# A minibinder against an actinomycete flavin reductase

The target is a flavin reductase from Actinomycetes, possibly one domain of it. The site is a largely hydrophobic face of β-strands bordered by loops, and the binder is a 71-residue, three-helix protein. All complexes were modeled, so structures and binding outcomes are predictions rather than measurements.

Target sequence: MSSTADSFKAAFRHHPSGVAVITLDSTTGPVALTASSVFSVSAEPPMLVFSVAKMASASQPLHESSDIVVHLISVDQIDLAKLCAQRGADRFAGDVWTWSRYETGEPFFDAPAVRLRCRVTERVEAGASTLIVGEVLDIYISDDADAQAPLVYHDREWHRLDDGSVL

Starting binder: GDNFDEFERLQRKAIAAFAAKDGPAVREALQEMFSFLIKRRDRFSDGEYRARLKQAAQYLSEYDALLGFFQ

Predicted structure:
């Protein structure tokens, strides 16, 4: 009988999460991954945390580079989030999702309305994953950020929040 | 010291939230644990800090696995 673990997984599928895309440079070029649990953990200094599976292709570059970008994803970039979660995808082809580099070298996608340039301050191994702690060094918020509907991941599905969702 | 006592309280809060299957409470407890450690970095030796951060990271790994996101 596995009902406790199965019930626990079922219960948490009812809990929604936001969606983020993390980018960084590596010795073989730019790298991206999609994450659902980015925590804002301090405002002064501005600090965040997220977790990466050790089997993820971005895991090794995250051990080598401390300069990363965290993008907060709206519905308009759902296909970017899906692309950065696909195994083996060419995430930096640049034809649909244009990208650039900061002067410090880290790649970023142009389309997300909110992005955070971060310095990794800690990497902590935790079983099958690695915790990343970052200090936010630069914040970009586009003029139309408020007009972009948030993307939510819930019950293994992608959802939007809009005016009709307001309680 | 007092830092260890408060971290253990937050840890127990996380465990209780997991047992109650209360996703928002788990997320809140995780946020409190990370915020507590990171804001008080200077009050821990390097070894104490990293050990506690590893414990909190293990809870985050379990939380992410329960969400089913890219699992």
């Amino acid at each position: 009988m596995s009902s406790t673990a199965d019930s626990f997984k079922a219960a948490f599928r009812h809990h929604p999460s936001g969606v983020a895309v993390i980018t960084l440079d590596s010795t073989t070029g730019p790298v991206a991954l999609t994450a659902s649990s980015v925590f804002s953990v301090s405002a002064e200094p501005p600090m965040l945390v997220f977790s990466v599976a050790k089997m993820a292709s971005a895991s090794q570059p995250l051990h080598e580079s401390s300069d990363i970008v965290v993008h907060l994803i709206s519905v308009d970039q759902i296909d970017l989030a899906k692309l950065c979660a696909q195994r083996g995808a060419d995430r930096f082809a640049g034809d649909v999702w244009t990208w650039s580099r900061y002067e410090t070298g880290e790649p970023f996608f142009d389309a997300p309305a909110v992005r955070l340039r971060c310095r990794v301050t800690e990497r902590v191994e935790a079983g099958a994953s690695t915790l990343i702690v970052g200090e936010v060094l630069d914040i970009y918020i586009s003029d139309d950020a408020d007009a972009q509907a948030p993307l939510v991941y819930h019950d293994r599905e992608w959802h939007r929040l809009d005016d009709g969702s307001v309680l | 010291g007092d830092n260890f006592d408060e971290f253990e309280r937050l840890q127990r809060k996380a465990i209780a939230a997991f047992a109650a299957k209360d996703g928002p409470a788990v997320r809140e407890a995780l946020q409190e644990m990370f915020s507590f450690l990171i804001k008080r970095r200077d009050r821990f030796s390097d070894g104490e800090y990293r050990a506690r951060l590893k414990q909190a990271a293990q809870y985050l790994s379990e939380y992410d696995a329960l969400l089913g996101f890219f699992q």

Binder helices 2 and 3 initially covered the target's Phe39, Val41, Val49, Val124 and Leu131. Each variant was built on the best design so far and compared with it, and all mutations were in the binder.

## Helix 2 and the target's Ser129 turn

For S35A with S61E, the model predicted essentially unaltered binding. Ala35 gave up serine's hydrogen bond to the backbone of target Val41 but still rested against it. Glu61 traded a bond to target Ser129 for backbone bonds at Ala128 and Ser129. Neither mutation was kept.

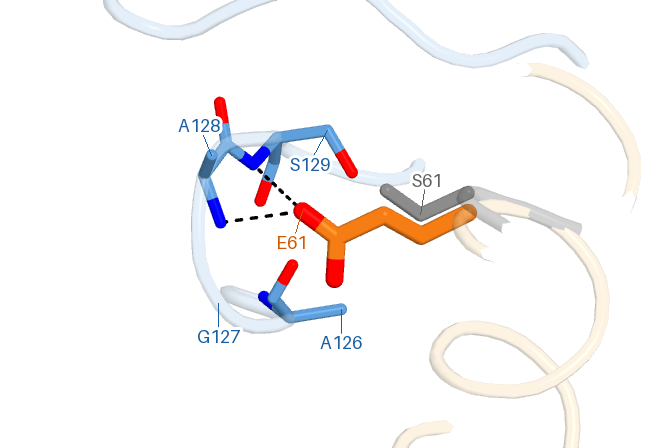
S61E beside target Ala126 to Ser129, with the old side chain gray, the new one orange and target residues blue. Here and below, any dashes link polar atoms that lie close in one sampled model; only those that persist from model to model count as bonds in the text.

The L30I and S61Q changes decreased predicted affinity. Leu30 had lain against target Phe39, where isoleucine, branched near the backbone, may fit less well. The variant could not be placed reliably, so the cause stayed uncertain, and it was dropped.

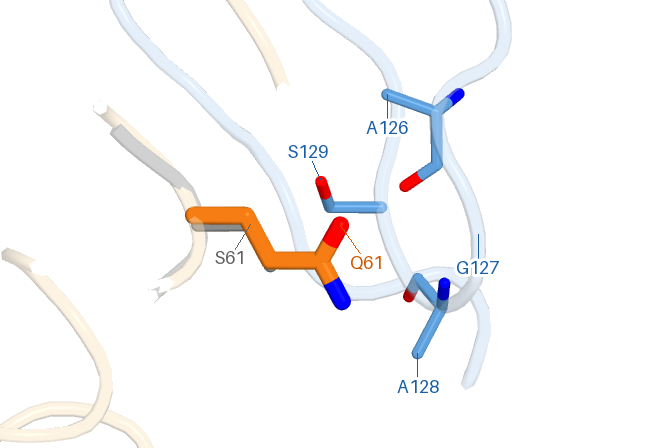
S61Q near target Ala126 to Ser129.

When P24R and K39F were introduced, modeled binding was essentially unchanged. Arg24 only grazed target His15, which proline had touched, and binder Phe39 lost lysine's contact with target Ser42. Both contacts appeared dispensable, and the starting design stayed.

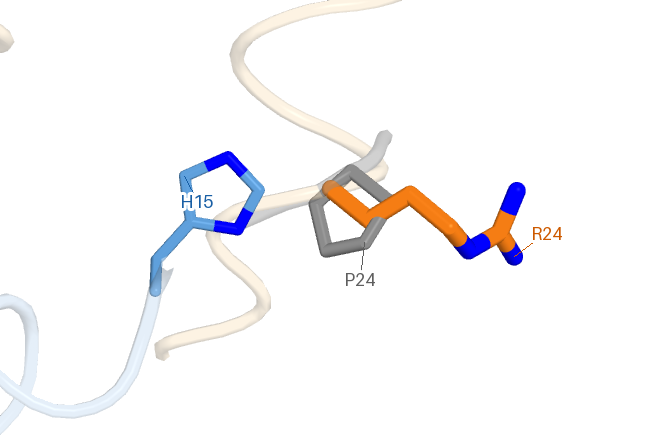
P24R next to target His15.

The S35A variant tied on predicted affinity and was not kept. Losing the hydroxyl that bonded to target Val41 seemed to cost little, although the modeled arrangement was unreliable.

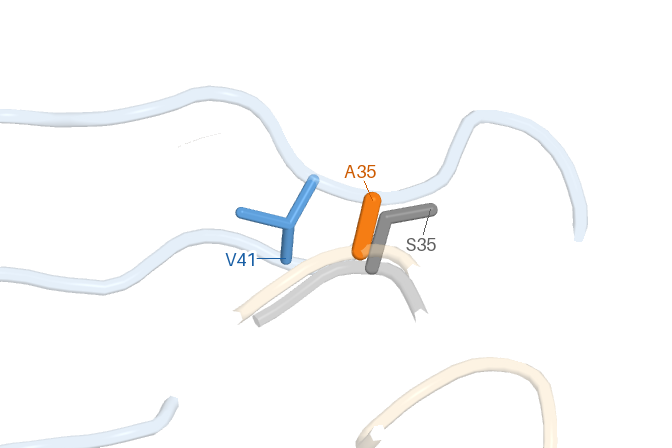
S35A beside target Val41.

## From the target's Glu122 to the binder's tail

Under R41K and L53M, predicted affinity moved upward, and both were carried forward. Arg41 had hardly reached target Glu122, whereas Lys41 formed a salt bridge with it. Binder Tyr49 gained a hydrogen bond to that glutamate, while binder Arg50 lost its own bridge. Met53 retained only Val124 of leucine's target partners, Glu122, Val124 and Leu131. The rearranged polar network may have helped, but neither mutation was tested alone.

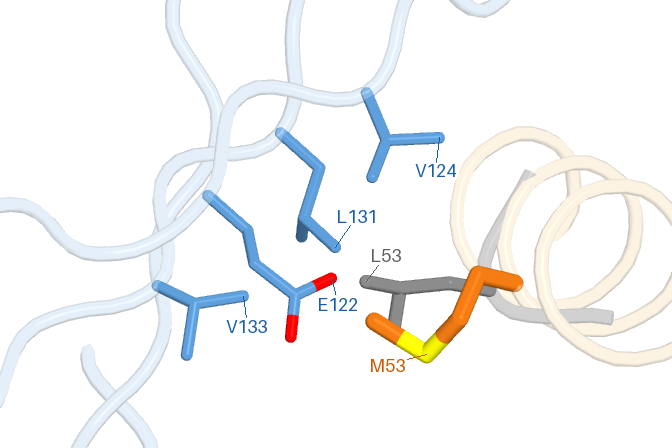
L53M among target Glu122, Val124, Leu131 and Val133.

Owing to L30A and S61D, the modeled complex weakened greatly. Alanine offers target Phe39 much less surface than leucine, and aspartate brought a charge near target Ser129. Without a dependable structure, either could have been responsible, and both were discarded.

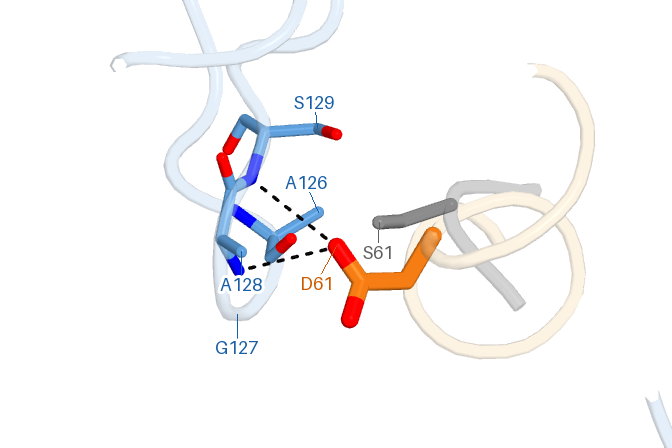
S61D near target Ala126 to Ser129.

Model output for L30N with F69Y showed severely impaired binding, and the pair was dropped. Asparagine put a polar amide where leucine had met target Phe39. Tyrosine added a hydroxyl to a ring already surrounded by target residues, including Thr34, Ala35 and Tyr153. Either could be costly, but no reliable structure emerged.

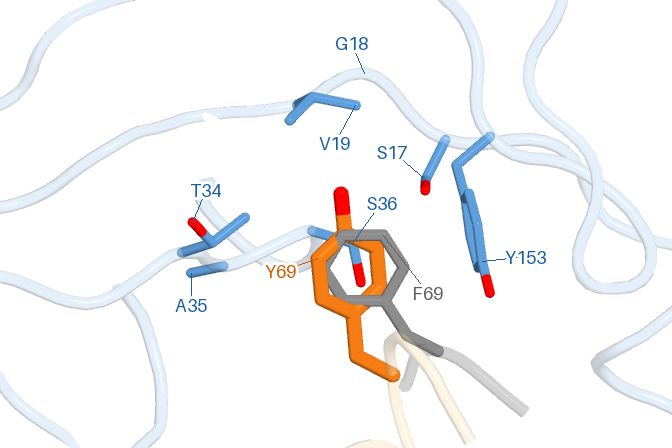
F69Y among target Val19, Thr34, Ala35, Ser36 and Tyr153.

The S61E and L67I changes greatly increased predicted affinity and were both kept. Glu61 bonded to target Ser129 and to the backbone of Ala128 and Ser129, a turn suited to a carboxylate acceptor. Where Leu67 had touched target His15, Ile67 lay against His154 and made backbone-to-backbone bonds with Asp155 and Arg156. Binder Arg27 also gained bonds to the target backbone at Pro16 and Val38. The earlier tie for S61E with S35A suggests that L67I mattered, alone or in combination.

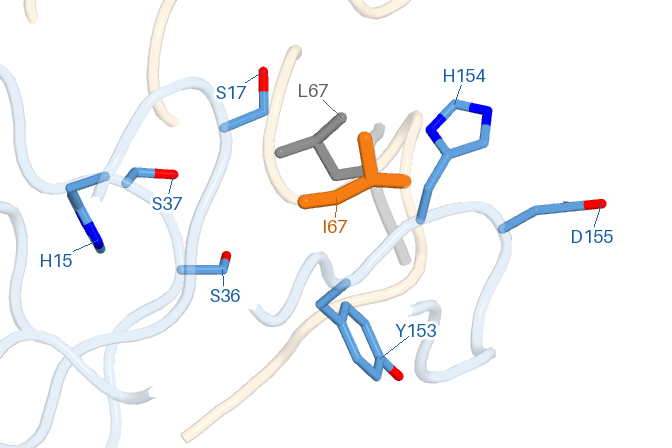
L67I near target His15, Tyr153, His154 and Asp155.

## The patch around target Phe39 and Leu131

When R27L and L60Y were introduced, predicted binding was sharply weakened, and neither was retained. Leucine cannot make arginine's side-chain bonds to the target backbone, and tyrosine may have crowded Leu60's place against target Ser37, Phe39 and Ser51. The model was too uncertain to distinguish these explanations.

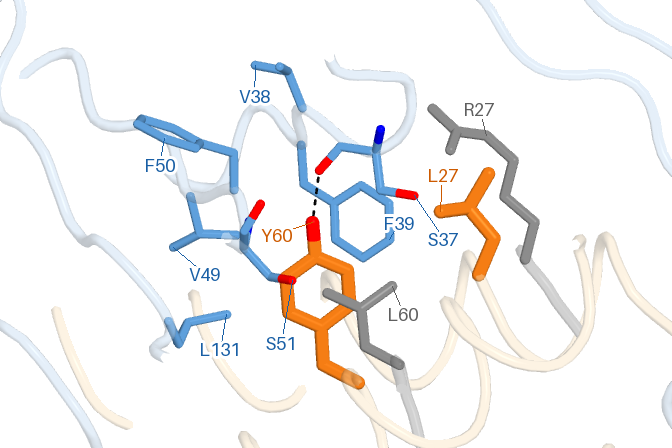
L60Y and R27L around target Ser37, Val38, Phe39 and Ser51.

The F34L variant won on predicted affinity by a wide margin and became the best design so far. Phenylalanine had touched target Val49 and Leu131, whereas leucine touched Phe39 and Val49. Binder Leu60 now reached target Leu131, and Ile67 reached target Tyr153, although binder Asp64 lost its bond to target Ser37. The smaller side chain probably let the helices settle better against the strands.

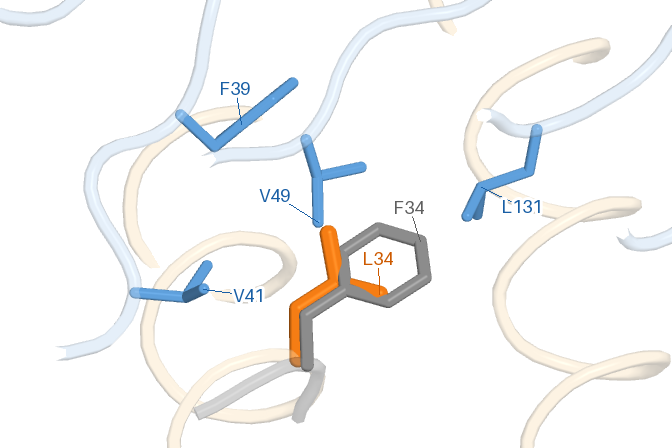
F34L among target Phe39, Val41, Val49 and Leu131.

Under L60T, predicted affinity fell steeply, so leucine stayed. Threonine kept target Leu131 but lost Phe39 and Ser51, and binder Ile67 lost its backbone bond to target Arg156. A short, polar side chain apparently underfilled this hydrophobic spot.

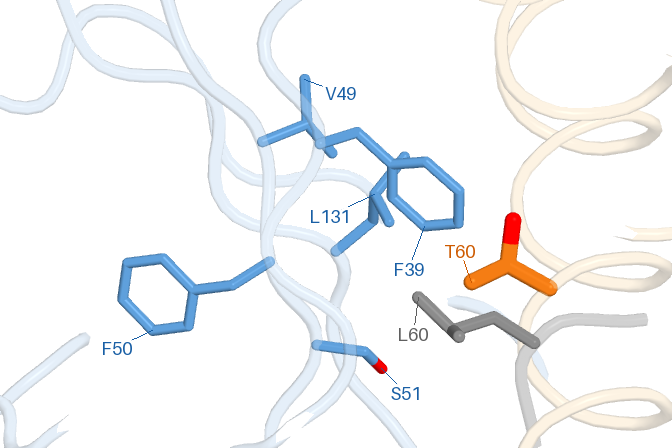
L60T facing target Phe39, Ser51 and Leu131.

Owing to K39Q and A57G, the modeled complex weakened markedly, and both were rejected. Lys39 had touched target Ser42, and Ala57 had rested on target Val124 and Leu131. No trustworthy structure resulted, but the earlier tolerance of K39F pointed toward glycine, which removes a methyl group and tends to destabilize helices.

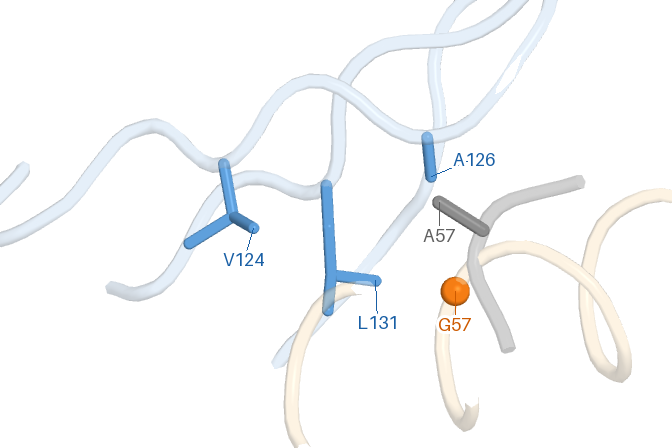
A57G opposite target Val124, Ala126 and Leu131.

For L60M, the model predicted about the same binding, and leucine was retained. Methionine preserved leucine's contacts and added target Val49 and Phe50, while binder Glu61 lost its bonds to target Ser129. A flexible hydrophobe of similar size seemed acceptable, though extra contacts brought no benefit.

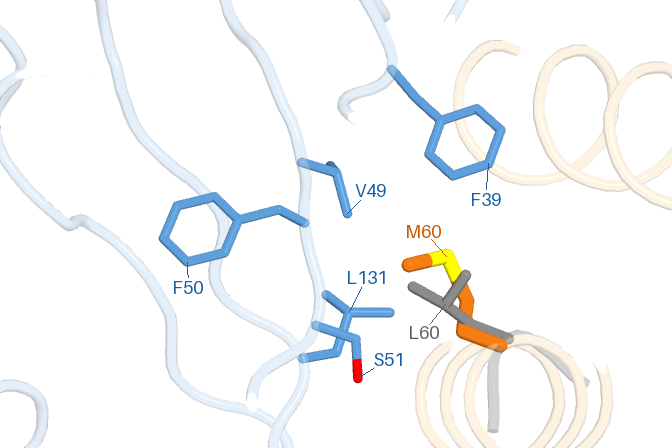
L60M among target Phe39, Val49, Phe50, Ser51 and Leu131.

## Helix 1 and the edges of the interface

The E8Q and F18L changes did not appreciably alter predicted affinity and were not kept. In this design, neither helix 1 position engaged the target consistently, before or after mutation.

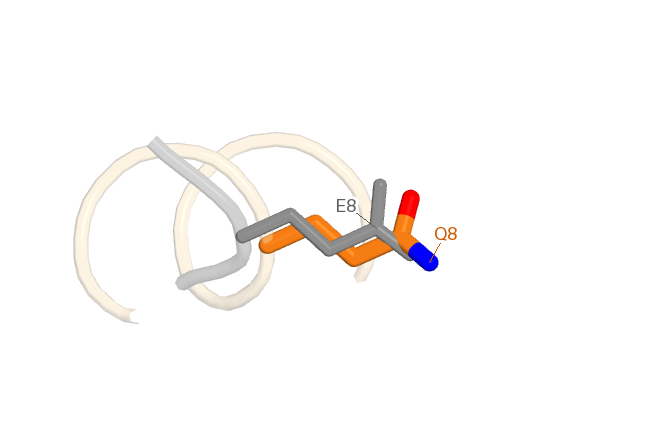
E8Q, with no target residue close enough to be drawn.

When K39S was introduced, modeled binding was left essentially unchanged, and lysine stayed. The contact with target Ser42 disappeared, as did binder Ser35's bond to target Val41, again suggesting that both contributed little.

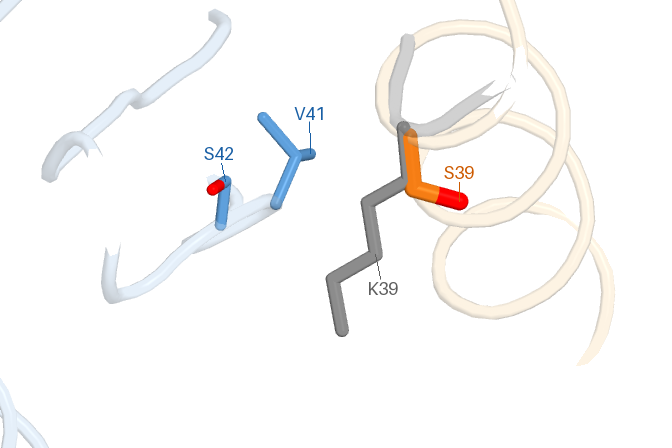
K39S near target Val41 and Ser42.

The A57G and Q58L variant lost heavily on predicted affinity and was discarded. Leu58 touched target Ala126 more fully than glutamine had, but Gly57 lost target Val124 and only brushed Ala126 and Leu131. The binder shifted toward target Phe8, Phe12 and His15, and its Leu60 lost target Leu131. Glycine, shared with the K39Q variant, was the likelier cause.

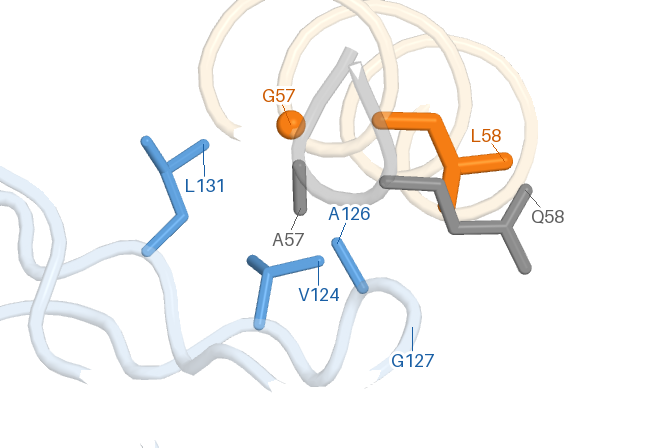
A57G and Q58L beside target Val124, Ala126, Gly127 and Leu131.

Under L30Y and D64E, predicted affinity dropped sharply, and neither was kept. Tyrosine may have been too bulky against target Phe39, or glutamate too long to reproduce aspartate's hydrogen bond to target Ser36. The complex was too uncertain to tell.

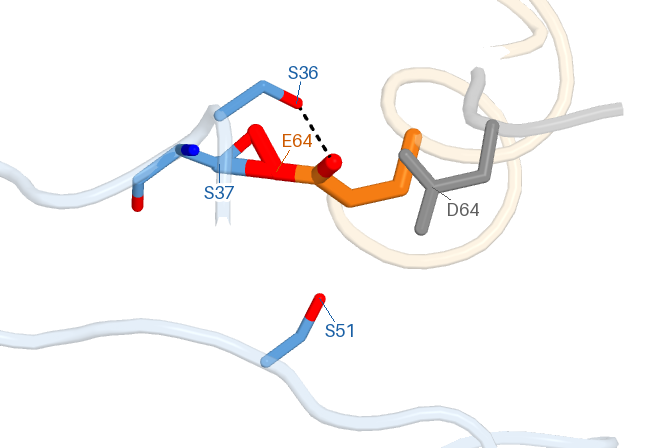
D64E near target Ser36, Ser37 and Ser51.

## What the target wants from a binder

The best design overall combined F34L, R41K, L53M, S61E and L67I. It was predicted to bind far better than the starting design, with a confidently modeled interface.

Final binder: GDNFDEFERLQRKAIAAFAAKDGPAVREALQEMLSFLIKRKDRFSDGEYRARMKQAAQYLEEYDALIGFFQ

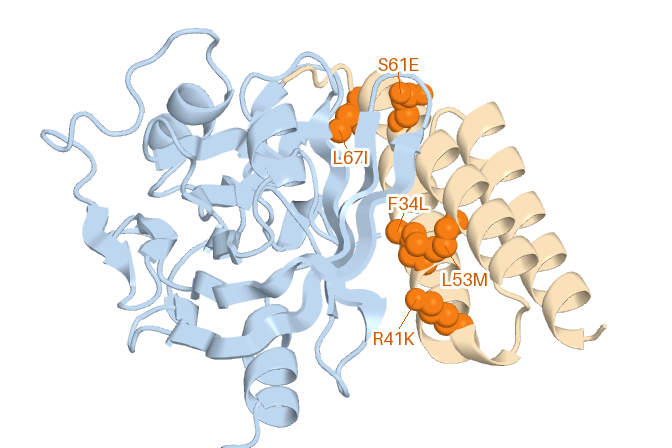
The final complex, with the target pale blue, the binder pale orange and side chains that differ from the start as orange spheres.

The predictions favored medium-sized aliphatic side chains against the target's Phe39, Val49 and Leu131: leucine rather than phenylalanine at binder position 34, and leucine or methionine at 60. They also favored retaining binder Leu30 against target Phe39 and Ala57 against target Val124 and Leu131. Every replacement at 30 or 57 lowered predicted affinity, though always alongside another mutation.

Around this core, the favored binder paired Lys41 and Tyr49 with target Glu122, Met53 with Val124, Glu61 with the Ala128–Ser129 turn, and Ile67 with the Tyr153–Arg156 stretch. The mutations among these came in pairs, so their separate contributions remained unresolved. Binder positions 8, 18, 24, 35 and 39 appeared tolerant.

The predictions argued against a short polar residue at binder position 60 and, less directly, against glycine at 57 or tyrosine at 30 or 60. Variants that replaced binder Arg27, Asp64 or Phe69 also fared poorly in the models, but each carried another suspect mutation.